Scientist: The target is a ubiquitin-like domain-containing protein from Prunus, possibly just one domain of it: MGVGRRVPVGAQRNMLGVPKRPTRILLLVKDPWENFIVFRIKRSTQLKKLLIAYCDKKSVELDNMRFVHNGRLVRPNLTPDEHEMESGDVIYAFPVLLG

The starting design is an 89-residue minibinder: GPSKADRLAFVVILESGYSRAQARRIGIAKALEFDPDLVIEEVIVYPHDPKRENVLIAVVAALRKDAPDDEKEDYVIIETHEYTLPPLQ

The two are predicted to dock like this:
């Protein structure tokens, strides 16, 4: 059964009737104060574009931030697919102090 | 380039007592209350935190009816509206 599968409204299907995996997903970037910025991003786009865009929006420096998905640091050179991200997933953003 | 005003997200955090079906309906209602002409593109409902399974989050992605195609964009920032609903009585 389709356990654990998320199928967005209007999802396309392959020729076997199985929901086609969308090329774009929603990723929510959440700060420690429960504010979200939502991105719609291609599964094939390097996450550094998202991280840079987030920092620009918040007027912070990328080097002063850490991003965590599913308990792991987000690797900027990886894509959502390589990080095994799904639509609706949350990336936690927090500032770092030295060290 | 594309305007982030063309796509919107409604993030609704629902404290305990709501079913997933209620969360879905409330999320859609928040979007249409904001602008009844929005086209609902995606609705996702899940527990806000695995350790707080009684708190749901509904994420509703919508676009304005005249929004341009984003086929060529690697990413877009979506105008986000947040709501928190207290526990259901």
């Amino acid at each position: 059964m389709g356990v654990g599968r998320r199928v967005p409204v209007g999802a396309q299907r392959n020729m076997l009737g199985v929901p086609k995996r969308p090329t774009r997903i929603l990723l929510l970037v959440k700060d420690p104060w429960e504010n979200f910025i939502v991105f719609r991003i291609k599964r094939s786009t390097q996450l550094k574009k998202l991280l840079i865009a987030y920092c620009d929006k918040k007027s912070v420096e990328l080097d002063n931030m850490r991003f965590v998905h599913n308990g792991r640091l987000v690797r900027p050179n990886l894509t959502p697919d390589e990080h095994e991200m799904e639509s609706g997933d949350v990336i936690y953003a927090f500032p770092v102090l030295l060290g | 380039g594309p305007s982030k005003a063309d796509r919107l997200a409604f993030v609704v955090i629902l404290e305990s007592g709501y079913s997933r079906a209620q969360a879905r309906r409330i999320g859609i209602a928040k979007a249409l209350e904001f602008d009844p002409d929005l086209v609902i593109e995606e609705v996702i409902v899940y527990p806000h935190d695995p350790k707080r399974e009684n708190v749901l989050i509904a994420v509703v992605a919508a676009l304005r009816k005249d929004a341009p195609d984003d086929e060529k964009e690697d990413y877009v920032i979506i105008e986000t509206h947040e709501y928190t609903l207290p526990p259901l009585q």

Where do they meet?

Colleague: Every structure and binding verdict here comes from computation rather than measurement. The binder's fourth strand and the loop before it pair with a target strand through backbone hydrogen bonds to Val38, Arg40 and Lys42. The binder's sheet covers the target's hydrophobic Leu26, Leu28, Phe36 and Val38, while that loop, which is acidic, meets the target's Arg24, Arg40, Lys42 and Lys49.

Scientist: Call the best design at each step the baseline. How does the binder substitution Glu41Met fare against the starting design?

Colleague: It is predicted to fare far worse, so the baseline stays. Glu41, on the binder's second strand, has no steady target contact, and the variant cannot be placed reliably on the target. The contacts leave this loss unexplained.

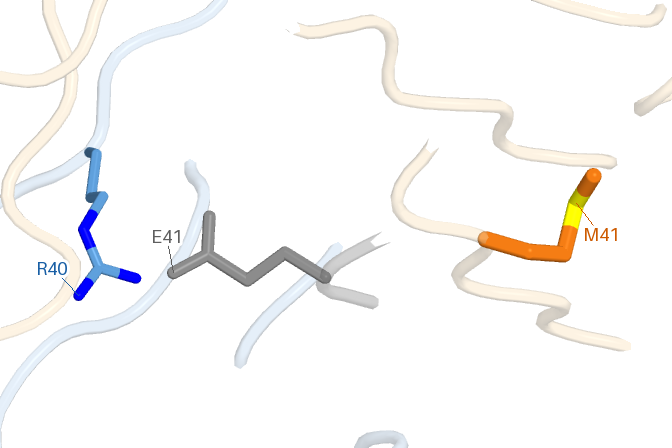
Glu41Met laid onto the baseline's pose, with the old side chain gray, the new one orange and target Arg40 blue. Here and below, any dashes link polar atoms that lie close in one sampled model; the discussion ignores those that don't recur across predictions.

Scientist: Should Lys4Tyr/Glu41Leu go into affinity maturation?

Colleague: No, it is expected to undermine binding severely. Neither the binder's loop residue Lys4 nor its Glu41 touches the target consistently, and again the variant's pose is uncertain. Both steps put a hydrophobic residue at 41, which casts suspicion there, although Lys4Tyr may contribute.

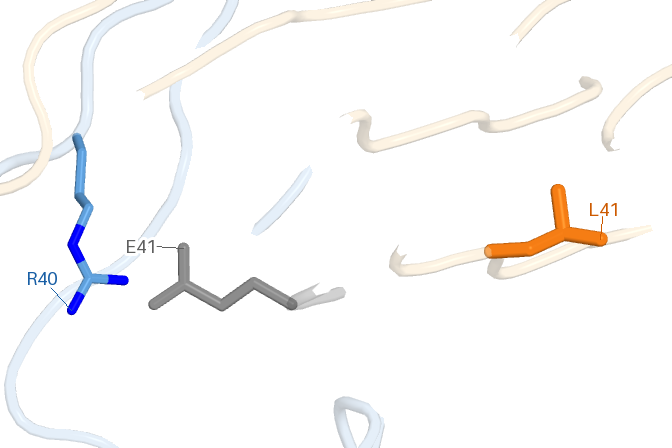
Glu41Leu laid onto the baseline's pose, with target Arg40.

Scientist: How does Tyr46Glu change affinity?

Colleague: It raises predicted affinity greatly and becomes the baseline. Tyr46, on the binder's second strand, rests against target Gly88 and hydrogen-bonds to its backbone, whereas glutamate makes no lasting contact. Elsewhere, binder Ile44 gains packing on target Gly88, and binder Ile77 on target Ile37. Perhaps removing the ring lets the sheet settle better, though that is only an inference.

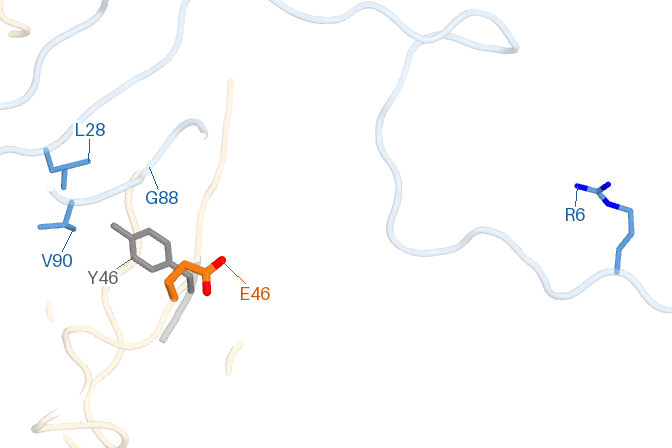
Tyr46Glu with target Arg6, Leu28, Gly88 and Val90.

Scientist: Is Arg7Glu/Tyr75Val worth pursuing?

Colleague: No, it is modelled to bind worse. On the binder's first strand, Glu7 replaces a like-charge pairing with target Arg40 by a salt bridge, which looks attractive. On its fourth, Val75 keeps the tyrosine's contacts with target Phe39, Ile41 and Lys49 but trades Ala53 for Leu50. Binder Glu71 also loses a backbone hydrogen bond to target Arg24. Valine may fill the space less well, but the substitutions' effects cannot be separated.

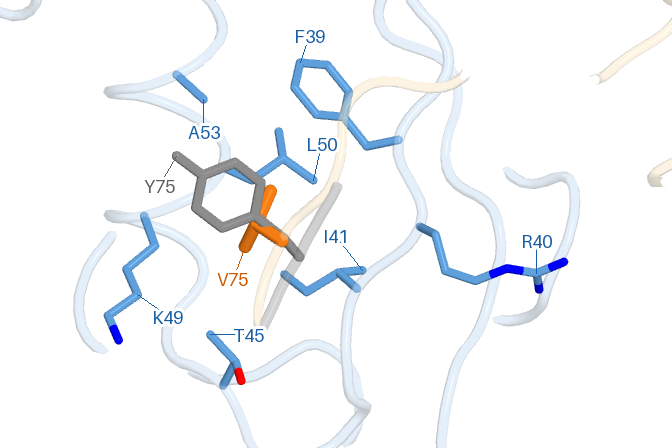
Tyr75Val among target Phe39, Ile41, Lys49, Leu50 and Ala53.

Scientist: How does Ala61Trp compare with the baseline?

Colleague: Far worse in the prediction, so it is dropped. Ala61, on the binder's third strand, only grazes target Leu26. Tryptophan presses against target Leu26 and Arg40, while binder Arg7 loses its packing on that arginine. The large ring plausibly crowds the interface, so added contact need not mean a better fit.

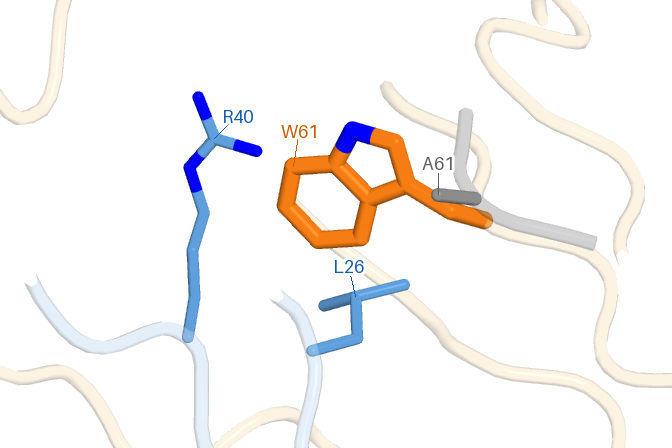
Ala61Trp with target Leu26 and Arg40.

Scientist: Does Arg7Lys/Thr80Ile belong in the maturation round?

Colleague: No, it sharply weakens computed binding. Binder Lys7 keeps a positive charge near target Arg40 but gives up the arginine's packing. On the fourth strand, Ile80 extends threonine's contact with target Val38 to Phe36 and Ile37, while binder Ile57 comes off Phe36. Repulsion without compensating packing could hurt, but neither substitution is isolated.

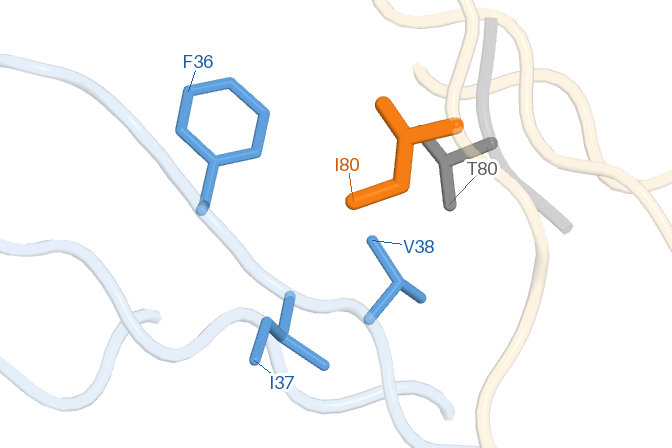
Thr80Ile with target Phe36, Ile37 and Val38.

Scientist: What does Arg52Leu do to affinity?

Colleague: It probably lowers it, by the prediction, so arginine stays. Arg52, in a binder loop, just brushes target Glu34, and leucine finds no steady partner. Binder Ile77 also loses target Ile37. A loose attraction between opposite charges may be what goes missing.

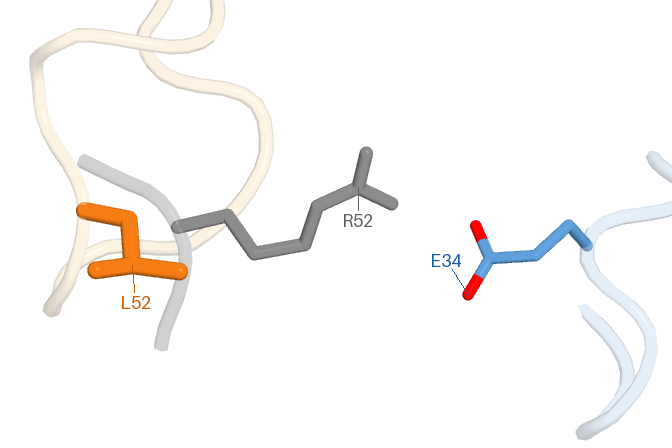
Arg52Leu with target Glu34.

Scientist: Is Glu82Met worth following up?

Colleague: Not for binding, which is predicted to be about unchanged, so the baseline holds. Either side chain at this fourth-strand position lies against target Phe36, while binder Val11 loses its contact with that ring. Extra hydrophobic character brings no evident benefit.

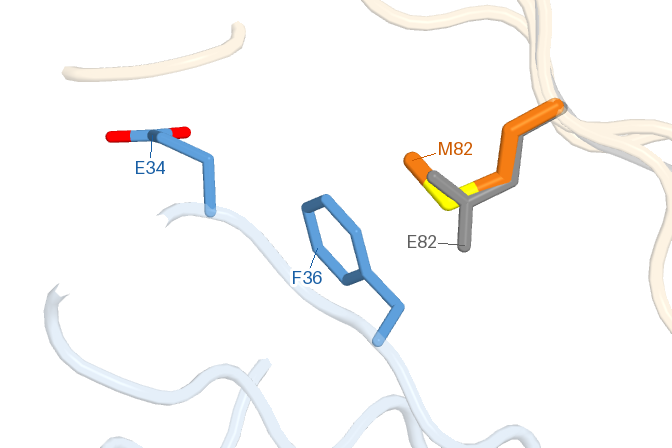
Glu82Met with target Glu34 and Phe36.

Scientist: How does Asp70Met/Glu73Asp fare?

Colleague: About equally in the model, and it is not kept. In the binder's acidic loop, position 70 exchanges its salt bridge to target Arg24 for a backbone hydrogen bond, plus packing on Arg24 and Arg40. Binder position 73 goes from skimming target Arg24 and Lys42 to a backbone hydrogen bond with Arg24. Target Arg40 also parts from binder Arg7 and pairs with binder Glu42. Gains and losses may cancel.

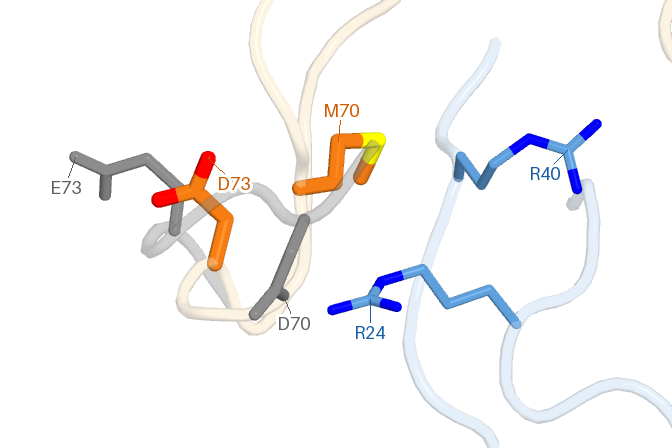
Asp70Met/Glu73Asp with target Arg24 and Arg40, the old binder laid onto the new pose.

Scientist: Should Glu46Arg/Glu82Thr go into maturation?

Colleague: Yes, the pair is expected to boost binding and becomes the baseline. Where Glu46 had no regular partner, binder Arg46 lightly touches target Gly88, Asp89 and Val90. Binder Thr82 retains the contact with target Phe36, and binder Asp70 gains packing on target Arg40. A positive charge may suit the neighborhood of Asp89, but the credit belongs to the pair.

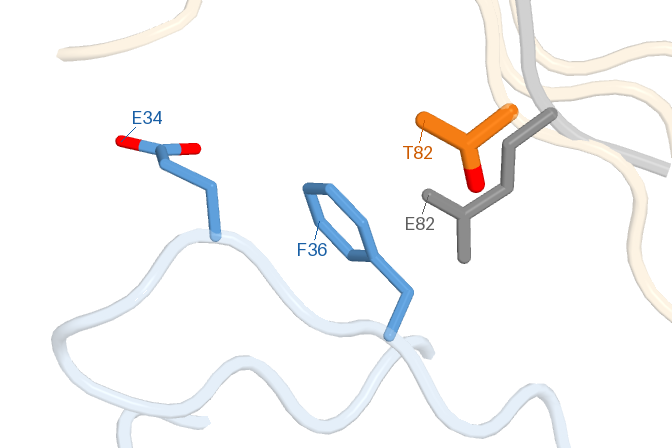
Glu82Thr with target Glu34 and Phe36.

Scientist: How does Asp70Trp affect affinity?

Colleague: It lowers modelled affinity and is left out. In this baseline, binder Asp70 forms salt bridges with target Arg24 and Arg40, makes a backbone hydrogen bond to the former and leans on the latter. Tryptophan keeps none of that, and a salt bridge from binder Glu41 to target Arg40 also goes. Methionine stayed engaged in the earlier pair, so lost contact may matter more than lost charge.

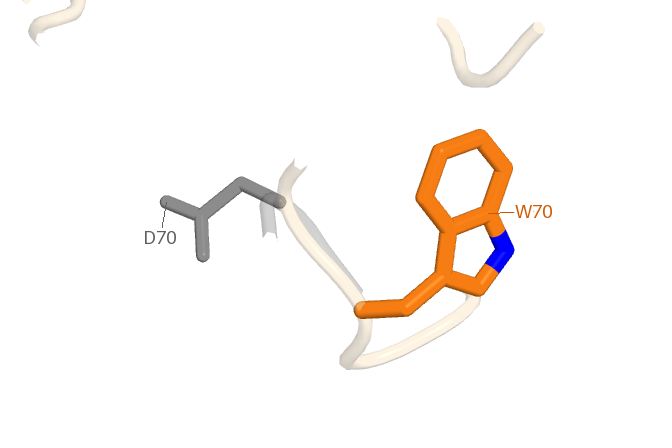
Asp70Trp, the old binder laid onto the new pose, with no target residue near enough to draw.

Scientist: Is Ile13Gln/Glu42Tyr worth pursuing?

Colleague: Not for binding, as the prediction hardly moves, and the baseline stands. On the binder's first strand, Gln13 gives up isoleucine's packing on target Phe36 and only just reaches Glu34. On its second, Tyr42 preserves the hydrogen bond to target Ser87 and adds packing on Leu26 and Ser87. One change may offset the other.

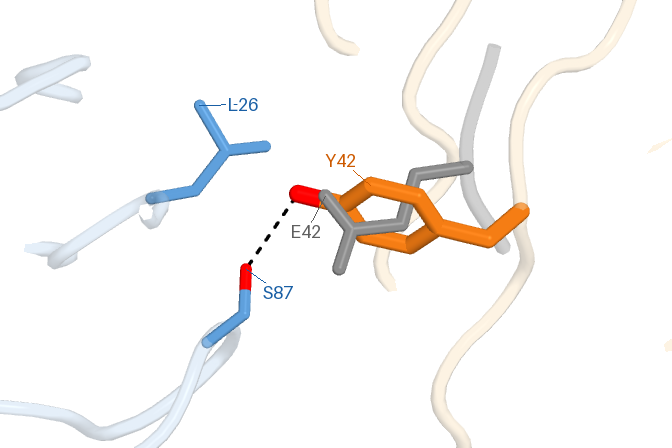
Glu42Tyr with target Leu26 and Ser87.

Scientist: How does Tyr75Trp compare with the baseline?

Colleague: It is predicted to fare worse, so tyrosine remains. Both rings contact target Phe39, Ile41, Lys49 and Ala53, but with tryptophan, binder Asp70 loses its bonds to target Arg24 and its packing on Arg40. The bigger ring may disturb the preceding loop. Taken with the valine variant, this suggests tyrosine's size suits the space between the target's strand and helix.

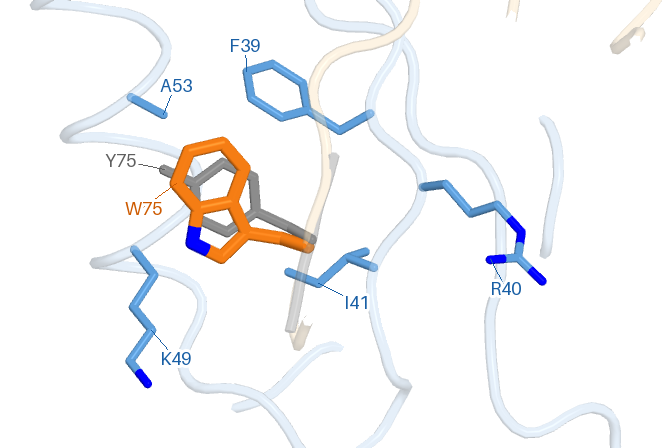
Tyr75Trp among target Phe39, Arg40, Ile41, Lys49 and Ala53.

Scientist: Should Glu71Tyr join the maturation round?

Colleague: It is optional, since computed binding seems unaffected, and it is not carried forward. This binder loop position loses its salt bridge with target Arg24 but retains the backbone hydrogen bond. That particular charge pair appears dispensable.

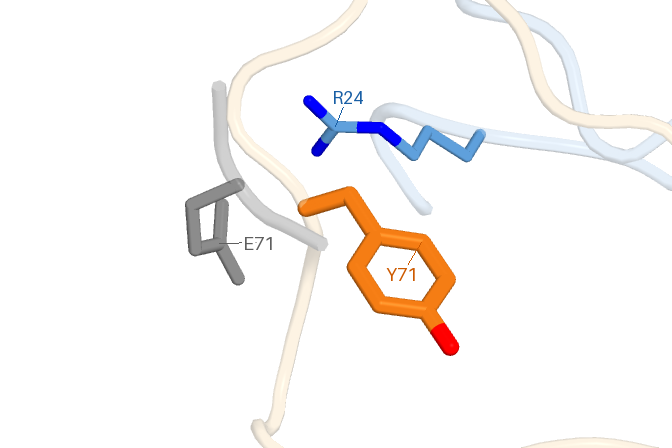
Glu71Tyr with target Arg24.

Scientist: How does Ile78Tyr change affinity?

Colleague: It raises expected affinity and becomes the baseline. Ile78, on the binder's fourth strand, pairs backbone to backbone with target Val38 and lies against Val38 and Arg40. Tyrosine keeps all that, reaches target Leu26 and Phe39, and hydrogen-bonds to Arg40. A ring with a polar tip seems suited to this border between hydrophobic and charged surface. Binder Glu42 and Arg46 also gain salt bridges to target Arg40 and Asp89 respectively, and binder Arg7 no longer sits against Arg40.

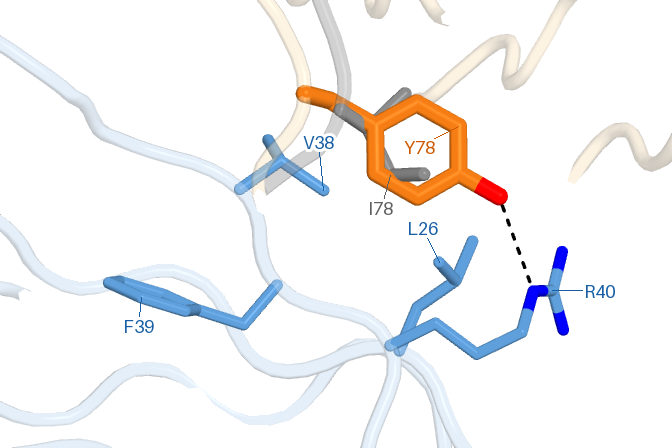
Ile78Tyr with target Leu26, Val38, Phe39 and Arg40.

Scientist: Is Thr80Met worth taking further?

Colleague: Not for binding, which is modelled as about the same, so threonine stays. Binder Thr80 touches target Phe36 and Val38 and hydrogen-bonds to the Val38 backbone. Methionine adds target Ile37 but forfeits that bond, and the salt bridge from binder Arg46 to target Asp89 disappears. It looks like an even trade.

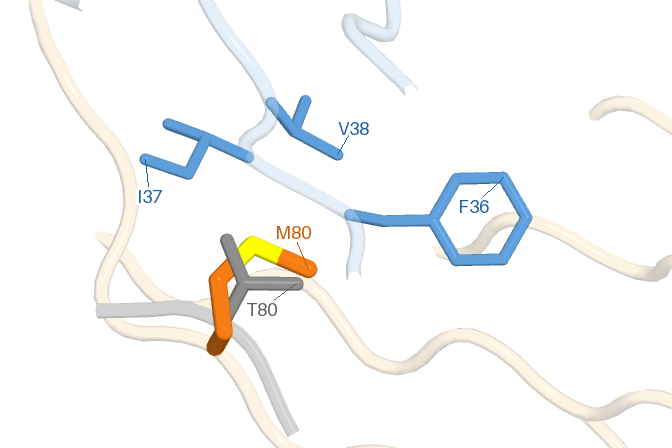
Thr80Met with target Phe36, Ile37 and Val38.

Scientist: Which design ranks highest overall?

Colleague: The one carrying Tyr46Arg/Ile78Tyr/Glu82Thr relative to the start. Its modelled interface is confident, and its predicted binding is far better than the starting design's: GPSKADRLAFVVILESGYSRAQARRIGIAKALEFDPDLVIEEVIVRPHDPKRENVLIAVVAALRKDAPDDEKEDYVIYETHTYTLPPLQ

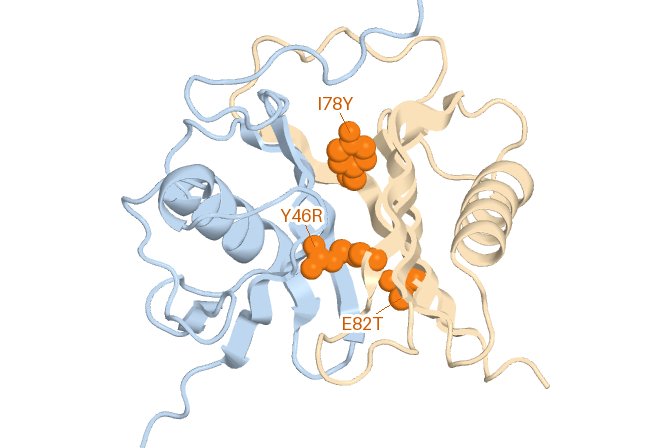
The whole final complex, with the target pale blue, the binder pale orange and side chains that differ from the start as orange spheres.

Scientist: What does this target want from a binder?

Colleague: The predictions favor a paired strand, with binder positions 74, 76 and 78 bonding to the backbone of target Lys42, Arg40 and Val38. They favor tyrosine at 75, against the target's helix, and at 78, between target Leu26 and Arg40. Small or aliphatic side chains at binder 9, 11, 13, 59 and 61 cover the hydrophobic patch, and threonine suffices at 80 and 82.

Around that core, they favor complementary charge: binder Glu41, Glu42, Asp70 and Asp74 face the target's arginines and lysines, and binder Arg46 faces target Asp89, although not every salt bridge is needed. They also favor keeping binder Arg52 near target Glu34. They disfavor tyrosine at binder position 46, hydrophobic replacements for Glu41, and tryptophan at 61, 70 or 75, even where the larger ring keeps or adds contacts.